Scientist: The site on the flagellin C-terminal domain-containing protein of Echinimonas agarilytica is largely helical, with greasy side chains lying among polar and charged ones. How does a minibinder cover such a surface without stranding groups that would rather stay in water?

The target sequence is MANRLSQSISEADFRSQGASDQINLKNTSEVYLEGATSDVLRAQELVVQSTNPLYDSSTLQSELDSIVDSVNQTAQQVLGTDTLLPTLNVSAAPADNLKAIESAAQHLGSAISQFGAESNGLSSQINTYQIQIENSSAARSRIEDTDFAQSTTELAQIRTQRETLIELQKDEDERKGRVVNQFI

The 67-residue starting binder is MSKEERTLELMKQVLKLLKEIFSLWGELGRAIARGASSEETQAILGEIKRLQAEVAEKEKEIEEINS

Predicted starting complex, target first:
């Protein structure tokens, strides 16, 4: 009894902390990736400007180098990769620079999509397993009905876990489904 | 041990692993927020990938038992 109750409280604390951490991960990563996306778009502008002889190549190169450093620092912190953008040289063929920029934009878009999909996919998986375990555990408890208190504690643990995951799923649904107001 | 009992045990193990993965995503978010090195964030991502592989192995075992 005491061990199962302590385990139930510990799991509720874990799930509550997990919900907060998932929200923090998503918000933090989205801010960094959004900033990197803005930098990638600015790099694209600079590469286009570099084809115009009225622009100072030294100034464009300096800004471009700063952007490459910023994007790669973000990639290291968020994606764990060493290099998302290679060095972009204003004297190189614009098509080569734009290709590298497009590749970086695709990787950033995939990373943003992965954080969203992992939150929803993982929450759905946990919820599915919780329901399946609850159904199977209830059937076993019915057969071995020697400890009603243990069965009640186990169900409370599963319900607590489900409520936490439902809140994570609800937060994601609200972010995606702004057109449908669920607060009526 | 019956197939039903083994399946239930595997599902409980998978649930535990999924919770660990969930916690590691949170740890990654906190590491990113404090400006942790790419070495630290790569270690967290590597552990997540390892646990995801463990989940896949156990899910495959569940399928084999019930095939």
């Amino acid at each position: 009894m005491a061990n199962r109750l302590s385990q139930s409280i510990s799991e509720a604390d874990f799930r509550s902390q997990g919900a907060s951490d998932q929200i923090n991960l998503k918000n933090t990563s989205e801010v960094y990736l959004e900033g990197a996306t803005s930098d990638v778009l600015r790099a694209q502008e600079l590469v286009v400007q570099s084809t115009n002889p009225l622009y100072d190549s030294s100034t464009l190169q300096s800004e471009l180098d700063s952007i490459v450093d910023s994007v790669n620092q973000t990639a290291q912190q968020v994606l764990g990769t060493d290099t998302l953008l290679p060095t972009l040289n204003v004297s190189a063929a614009p098509a080569d620079n734009l290709k590298a920029i497009e590749s970086a934009a695709q990787h950033l878009g995939s990373a943003i999509s992965q954080f969203g999909a992992e939150s929803n996919g993982l929450s759905s998986q946990i919820n599915t397993y919780q329901i399946q375990i609850e159904n199977s555990s209830a059937a076993r408890s019915r057969i071995e009905d020697t400890d009603f208190a243990q069965s009640t504690t186990e169900l409370a643990q599963i319900r607590t876990q489900r409520e936490t995951l439902i809140e994570l799923q609800k937060d994601e649904d609200e972010r995606k489904g702004r057109v449908v107001n669920q607060f009526i | 041990m019956s197939k039903e009992e083994r399946t239930l045990e595997l599902m409980k193990q998978v649930l535990k692993l999924l919770k660990e993965i969930f916690s590691l995503w949170g740890e990654l978010g906190r590491a990113i927020a404090r400006g942790a090195s790419s070495e630290e964030t790569q270690a967290i991502l590597g552990e997540i990938k390892r646990l995801q592989a463990e989940v896949a192995e156990k899910e495959k075992e569940i399928e084999e038992i019930n095939s």

Colleague: All structures and binding effects here are computed predictions, and none is a laboratory measurement. The binder's first helix initially runs along target I133, Y129, I126 and L122 toward Y32 and V78, while its second reaches target Q76, Q77 and G80.

Scientist: What does F22H+I32A in the binder do to complex formation?

Colleague: It is predicted to be disfavoured. Binder F22 lies against target L122 and I126, and binder I32 against target T28, Y32 and V78. Both substitutions reduce hydrophobic surface, a plausible cause, but the candidate has no reliable placement to inspect.

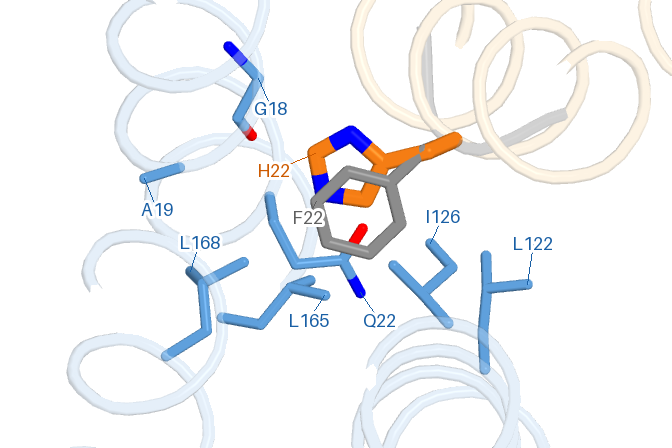
F22H near target G18, Q22, L122 and I126, with the old side chain gray, the new orange and target residues blue. These views use one predicted model apiece and draw its polar contacts as dashes; the text follows the consensus of the predictions, so the two can differ.

Scientist: True or false: I32R+E59D would cost some binding.

Colleague: True, a large loss is predicted. Arginine brings charge to a mostly nonpolar contact, and aspartate may be too short to keep binder E59's hydrogen bond to target Y129. The bound arrangement is uncertain, and either could be responsible.

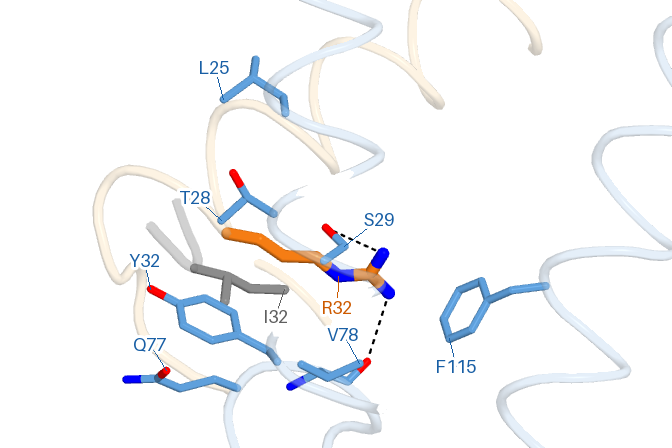
I32R near target T28, Y32 and V78.

Scientist: Would ordering I21E give me a better binder?

Colleague: No, it is predicted to be worse. Binder I21 touches target L122, whereas the glutamate candidate finds no dependable fit, so its contacts offer no explanation. The starting sequence remains the working design.

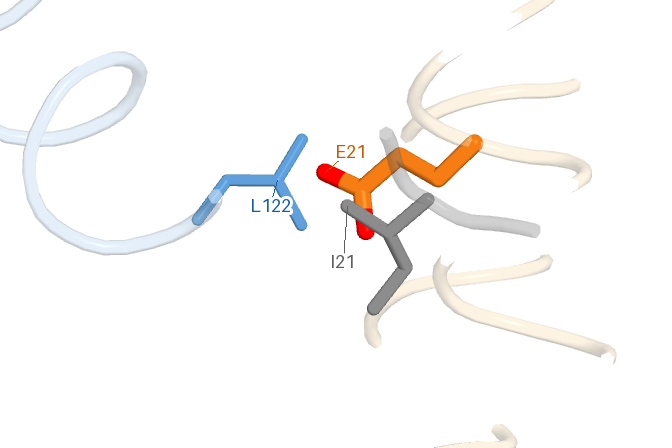
I21E beside target L122.

Scientist: Evaluate the effect of F22K+L28F on affinity.

Colleague: Predicted affinity increases greatly, making this the working design. Binder L28 only grazes target L25, but the larger phenylalanine rests on target S29 and V78. Lysine keeps position 22's contacts with target L122 and I126, presumably through its hydrocarbon stem. The binder moves, giving up contacts that include its R30 salt bridge to target D21. Fuller packing at 28 may outweigh that, though the two substitutions cannot be credited separately.

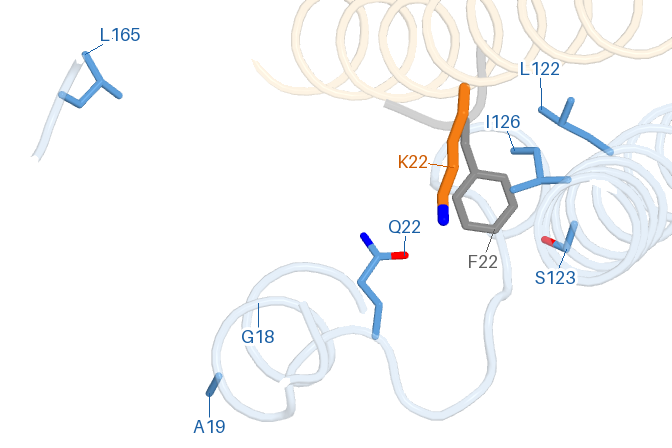
F22K near target Q22, L122 and I126.

Scientist: Predict how M11L+I32R affects complex formation.

Colleague: It is expected to be strongly disfavoured. Binder M11 meets target Y129, Q132 and I133, while binder I32 meets target S29, Y32 and V78. No trustworthy complex emerges, perhaps because both ends of the helix are disturbed.

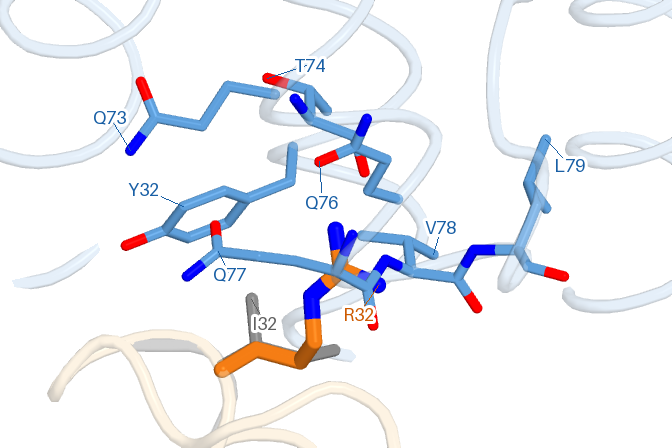
I32R near target Y32, Q77 and V78.

Scientist: True or false: L18Q+I32R would weaken binding.

Colleague: True, modelled binding drops sharply. Binder L18 nestles among target L122, Q125, I126 and Y129, so this pair makes two hydrophobic contact residues polar. That probably makes them costlier to bury, although the new geometry is unresolved.

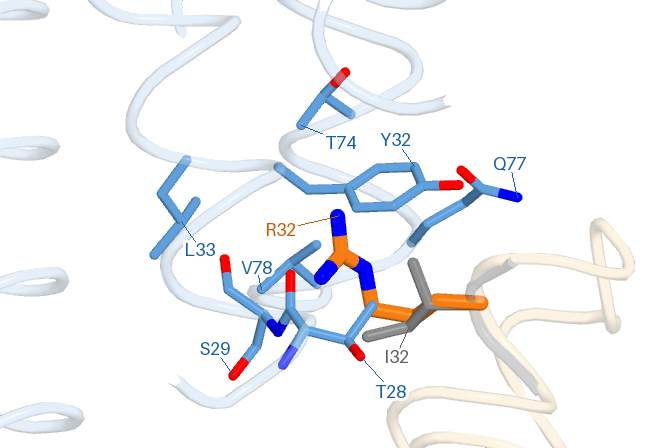
I32R near target S29, Y32 and V78.

Scientist: Would M11I be a better binder to order?

Colleague: No, it is predicted to be about equivalent, so M11 stays. Isoleucine keeps target Y129 and I133 but loses Q132, and as the binder shifts, its Q42 gains a hydrogen bond to the backbone of target V78. Either hydrophobic side chain seems adequate.

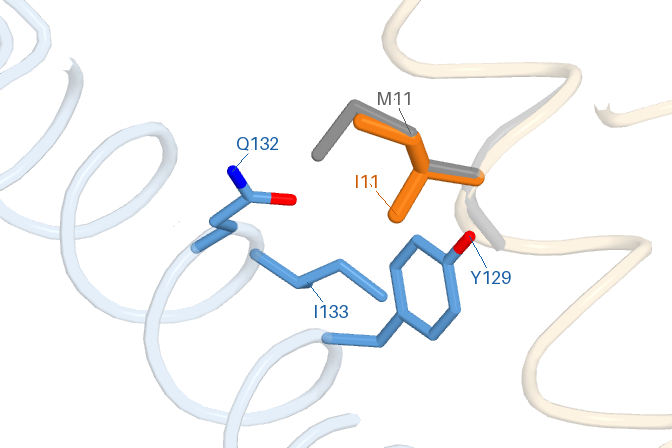
M11I near target Y129, Q132 and I133.

Scientist: How does L8Y affect affinity?

Colleague: There is no discernible predicted effect, and L8 stays. Tyrosine keeps the contact with target I133 and adds S136, but touching more of the target brings no evident benefit here.

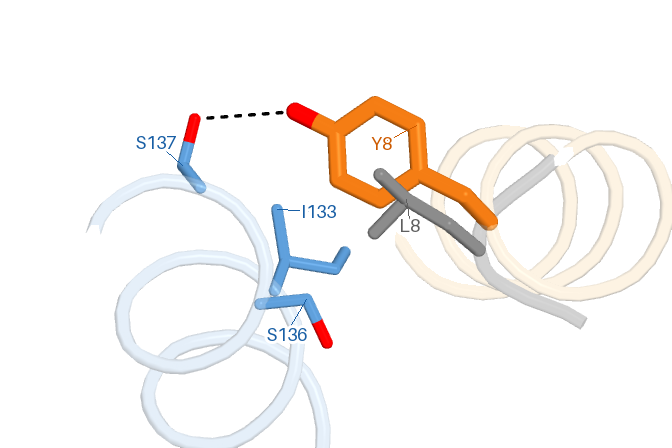
L8Y near target I133, S136 and S137.

Scientist: What happens to complex formation with L15Q+F28A?

Colleague: It is predicted to be heavily disfavoured. Binder L15 sits among target I126, Y129, Q130 and I133, and binder F28 covers target S29 and V78. Making one polar and truncating the other likely weakens both patches, though the candidate cannot be positioned reliably.

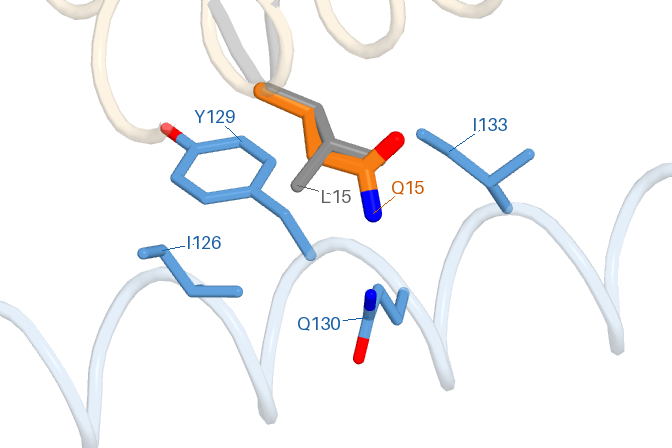
L15Q near target I126, Y129, Q130 and I133.

Scientist: True or false: I21E would cost the present working design some binding.

Colleague: False; it gains predicted binding and is carried forward. Glutamate still touches target L122 and the binder shifts, but the new charge lies near target E118, also negative. These contacts do not explain the gain. The same substitution hurts the starting design, so its effect apparently depends on the changes at 22 and 28.

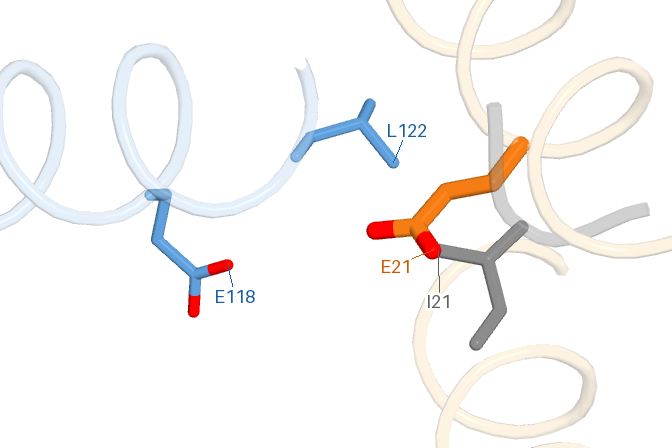
I21E near target E118 and L122.

Scientist: Would ordering R30K improve on that?

Colleague: No, expect an equivalent binder, so R30 remains. Neither side chain holds a lasting target contact in this comparison, and the charge is conserved.

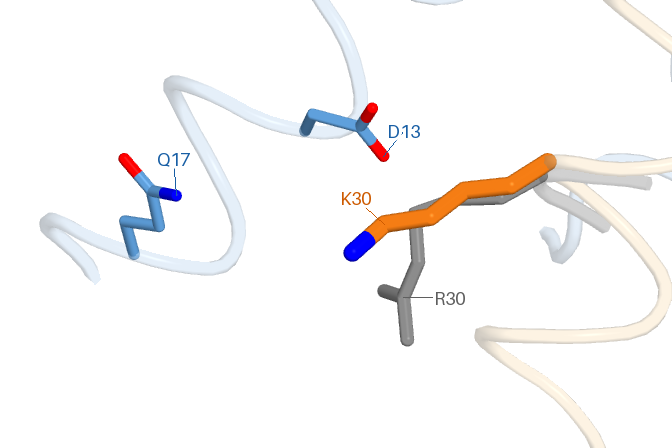
R30K with target D13 and Q17.

Scientist: Evaluate K22D for affinity.

Colleague: Computed affinity increases, and this becomes the working design. Aspartate leaves target D21 and Q22, keeps L122 and I126, and forms a salt bridge with target K26. That charge pairing plausibly helps, as may a shift that returns binder I32 to target T28.

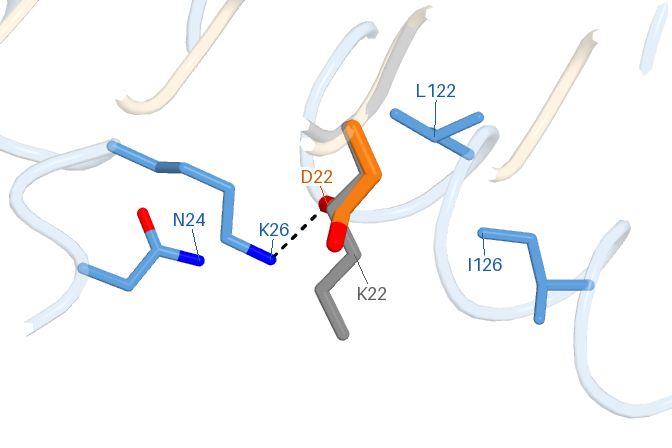
K22D near target K26, L122 and I126.

Scientist: Predict the outcome of T7D+F28M on complex formation.

Colleague: It is disfavoured in the prediction. Binder position 7 loses its contact with target F148. At 28, a ring resting on target V78 and F115 gives way to a methionine that merely brushes S29, Q77 and V78. Either loss of packing could account for the decline.

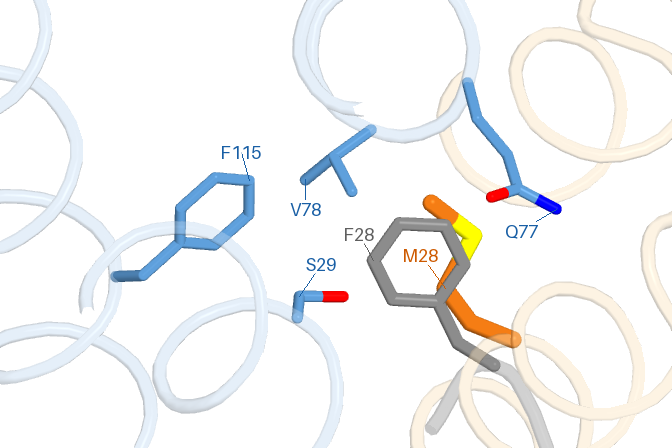
F28M near target S29, Q77, V78 and F115.

Scientist: True or false: L18R would sacrifice some binding.

Colleague: True, a loss is predicted. Arginine keeps target L122 and I126 and hydrogen-bonds to Q125, but abandons Y129. The binder shifts, and its E59 loses a hydrogen bond to target Q125. The new contacts apparently fail to repay those losses.

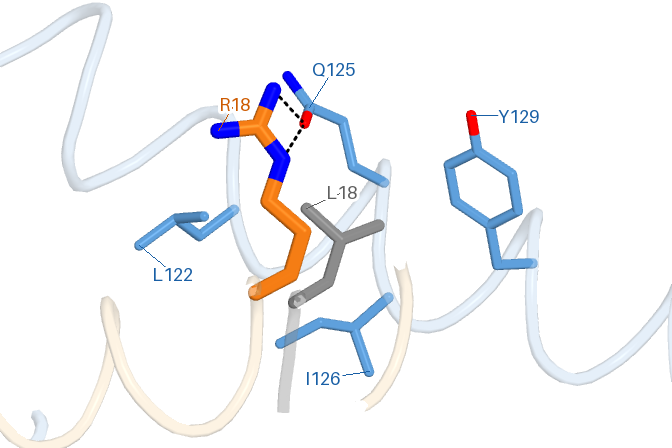
L18R near target L122, Q125, I126 and Y129.

Scientist: Would Q42D give me a better binder?

Colleague: No, a far worse one is expected. Binder Q42, on the second helix, hydrogen-bonds to the backbone of target Q77 and V78 and touches G80. Aspartate keeps none of this, probably because it is shorter and lacks glutamine's hydrogen-bond donor.

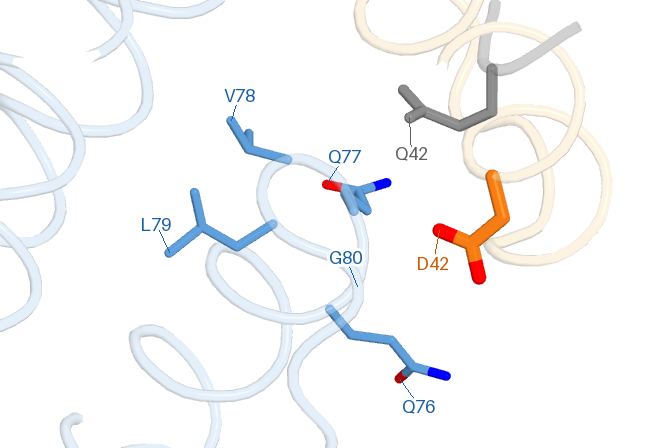
Q42D near target Q77, V78 and G80.

Scientist: What is the effect of D22F+I32R on affinity?

Colleague: Predicted affinity decreases steeply, with no convincing bound arrangement. Phenylalanine cannot keep the salt bridge to target K26, and arginine replaces an isoleucine fitted among target T28, S29, Y32, Q77 and V78. Both may contribute.

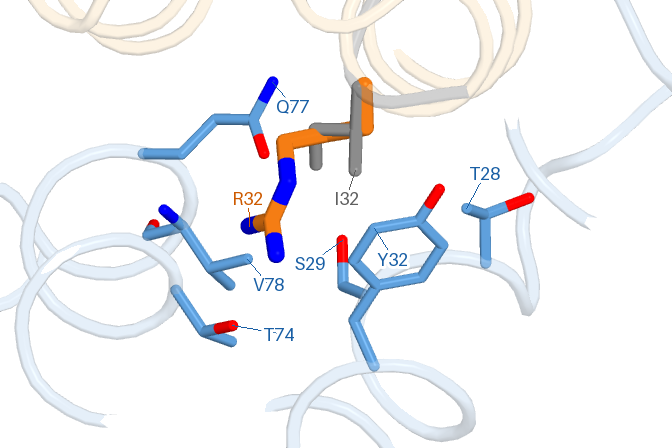
I32R near target T28, S29, Y32 and V78.

Scientist: How does complex formation respond to E21I+I32R?

Colleague: It is predicted to be strongly disfavoured. Isoleucine at 21 keeps target L122 and removes the like-charge pairing with E118, but forfeits the salt bridge that glutamate now makes with target R162. Arginine retains target Y32 and V78 while losing T28, S29 and Q77. Every candidate containing I32R fares far worse, which casts suspicion on it, although it never appears alone.

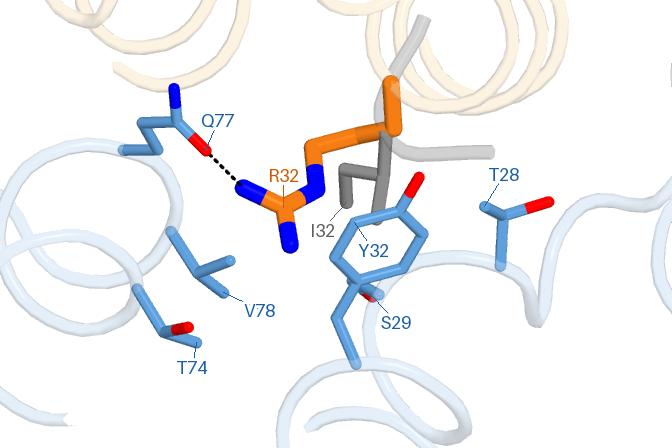
I32R near target T28, Y32, Q77 and V78.

Scientist: Which design comes out best overall?

Colleague: The one carrying I21E+F22D+L28F relative to the start, which it far surpasses in the predictions.

Its sequence is MSKEERTLELMKQVLKLLKEEDSLWGEFGRAIARGASSEETQAILGEIKRLQAEVAEKEKEIEEINS

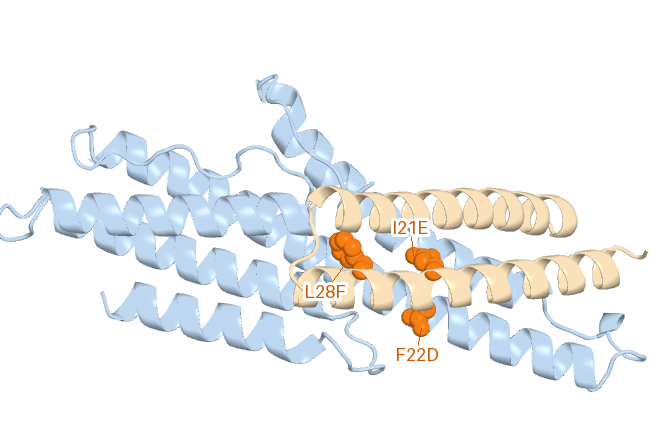
The final complex, with the target pale blue, the binder pale orange and side chains differing from the start as orange spheres.

Scientist: What does this target want from a binder?

Colleague: The predictions favour a hydrophobic stripe on the first helix. Binder L8, M11, L15 and L18 cover the target helix from I133 to L122, with tyrosine tolerated at 8 and isoleucine at 11. Farther along, the binder's aromatic W25 and F28 and branched I32 cover the patch around target F115, V78 and Y32.

They also favour polar groups with specific partners: aspartate at binder 22 facing target K26, and glutamine at binder 42 reaching the backbone of target Q77 and V78. Glutamate at binder 21 ends up near target R162, but helps only with the altered residues at 22 and 28 in place.

They argue against arginine at 18 and aspartate at 42. Less certainly, because the substitutions come in pairs, they discourage arginine at 32, smaller side chains at 28 or 32, and glutamine at 15 or 18.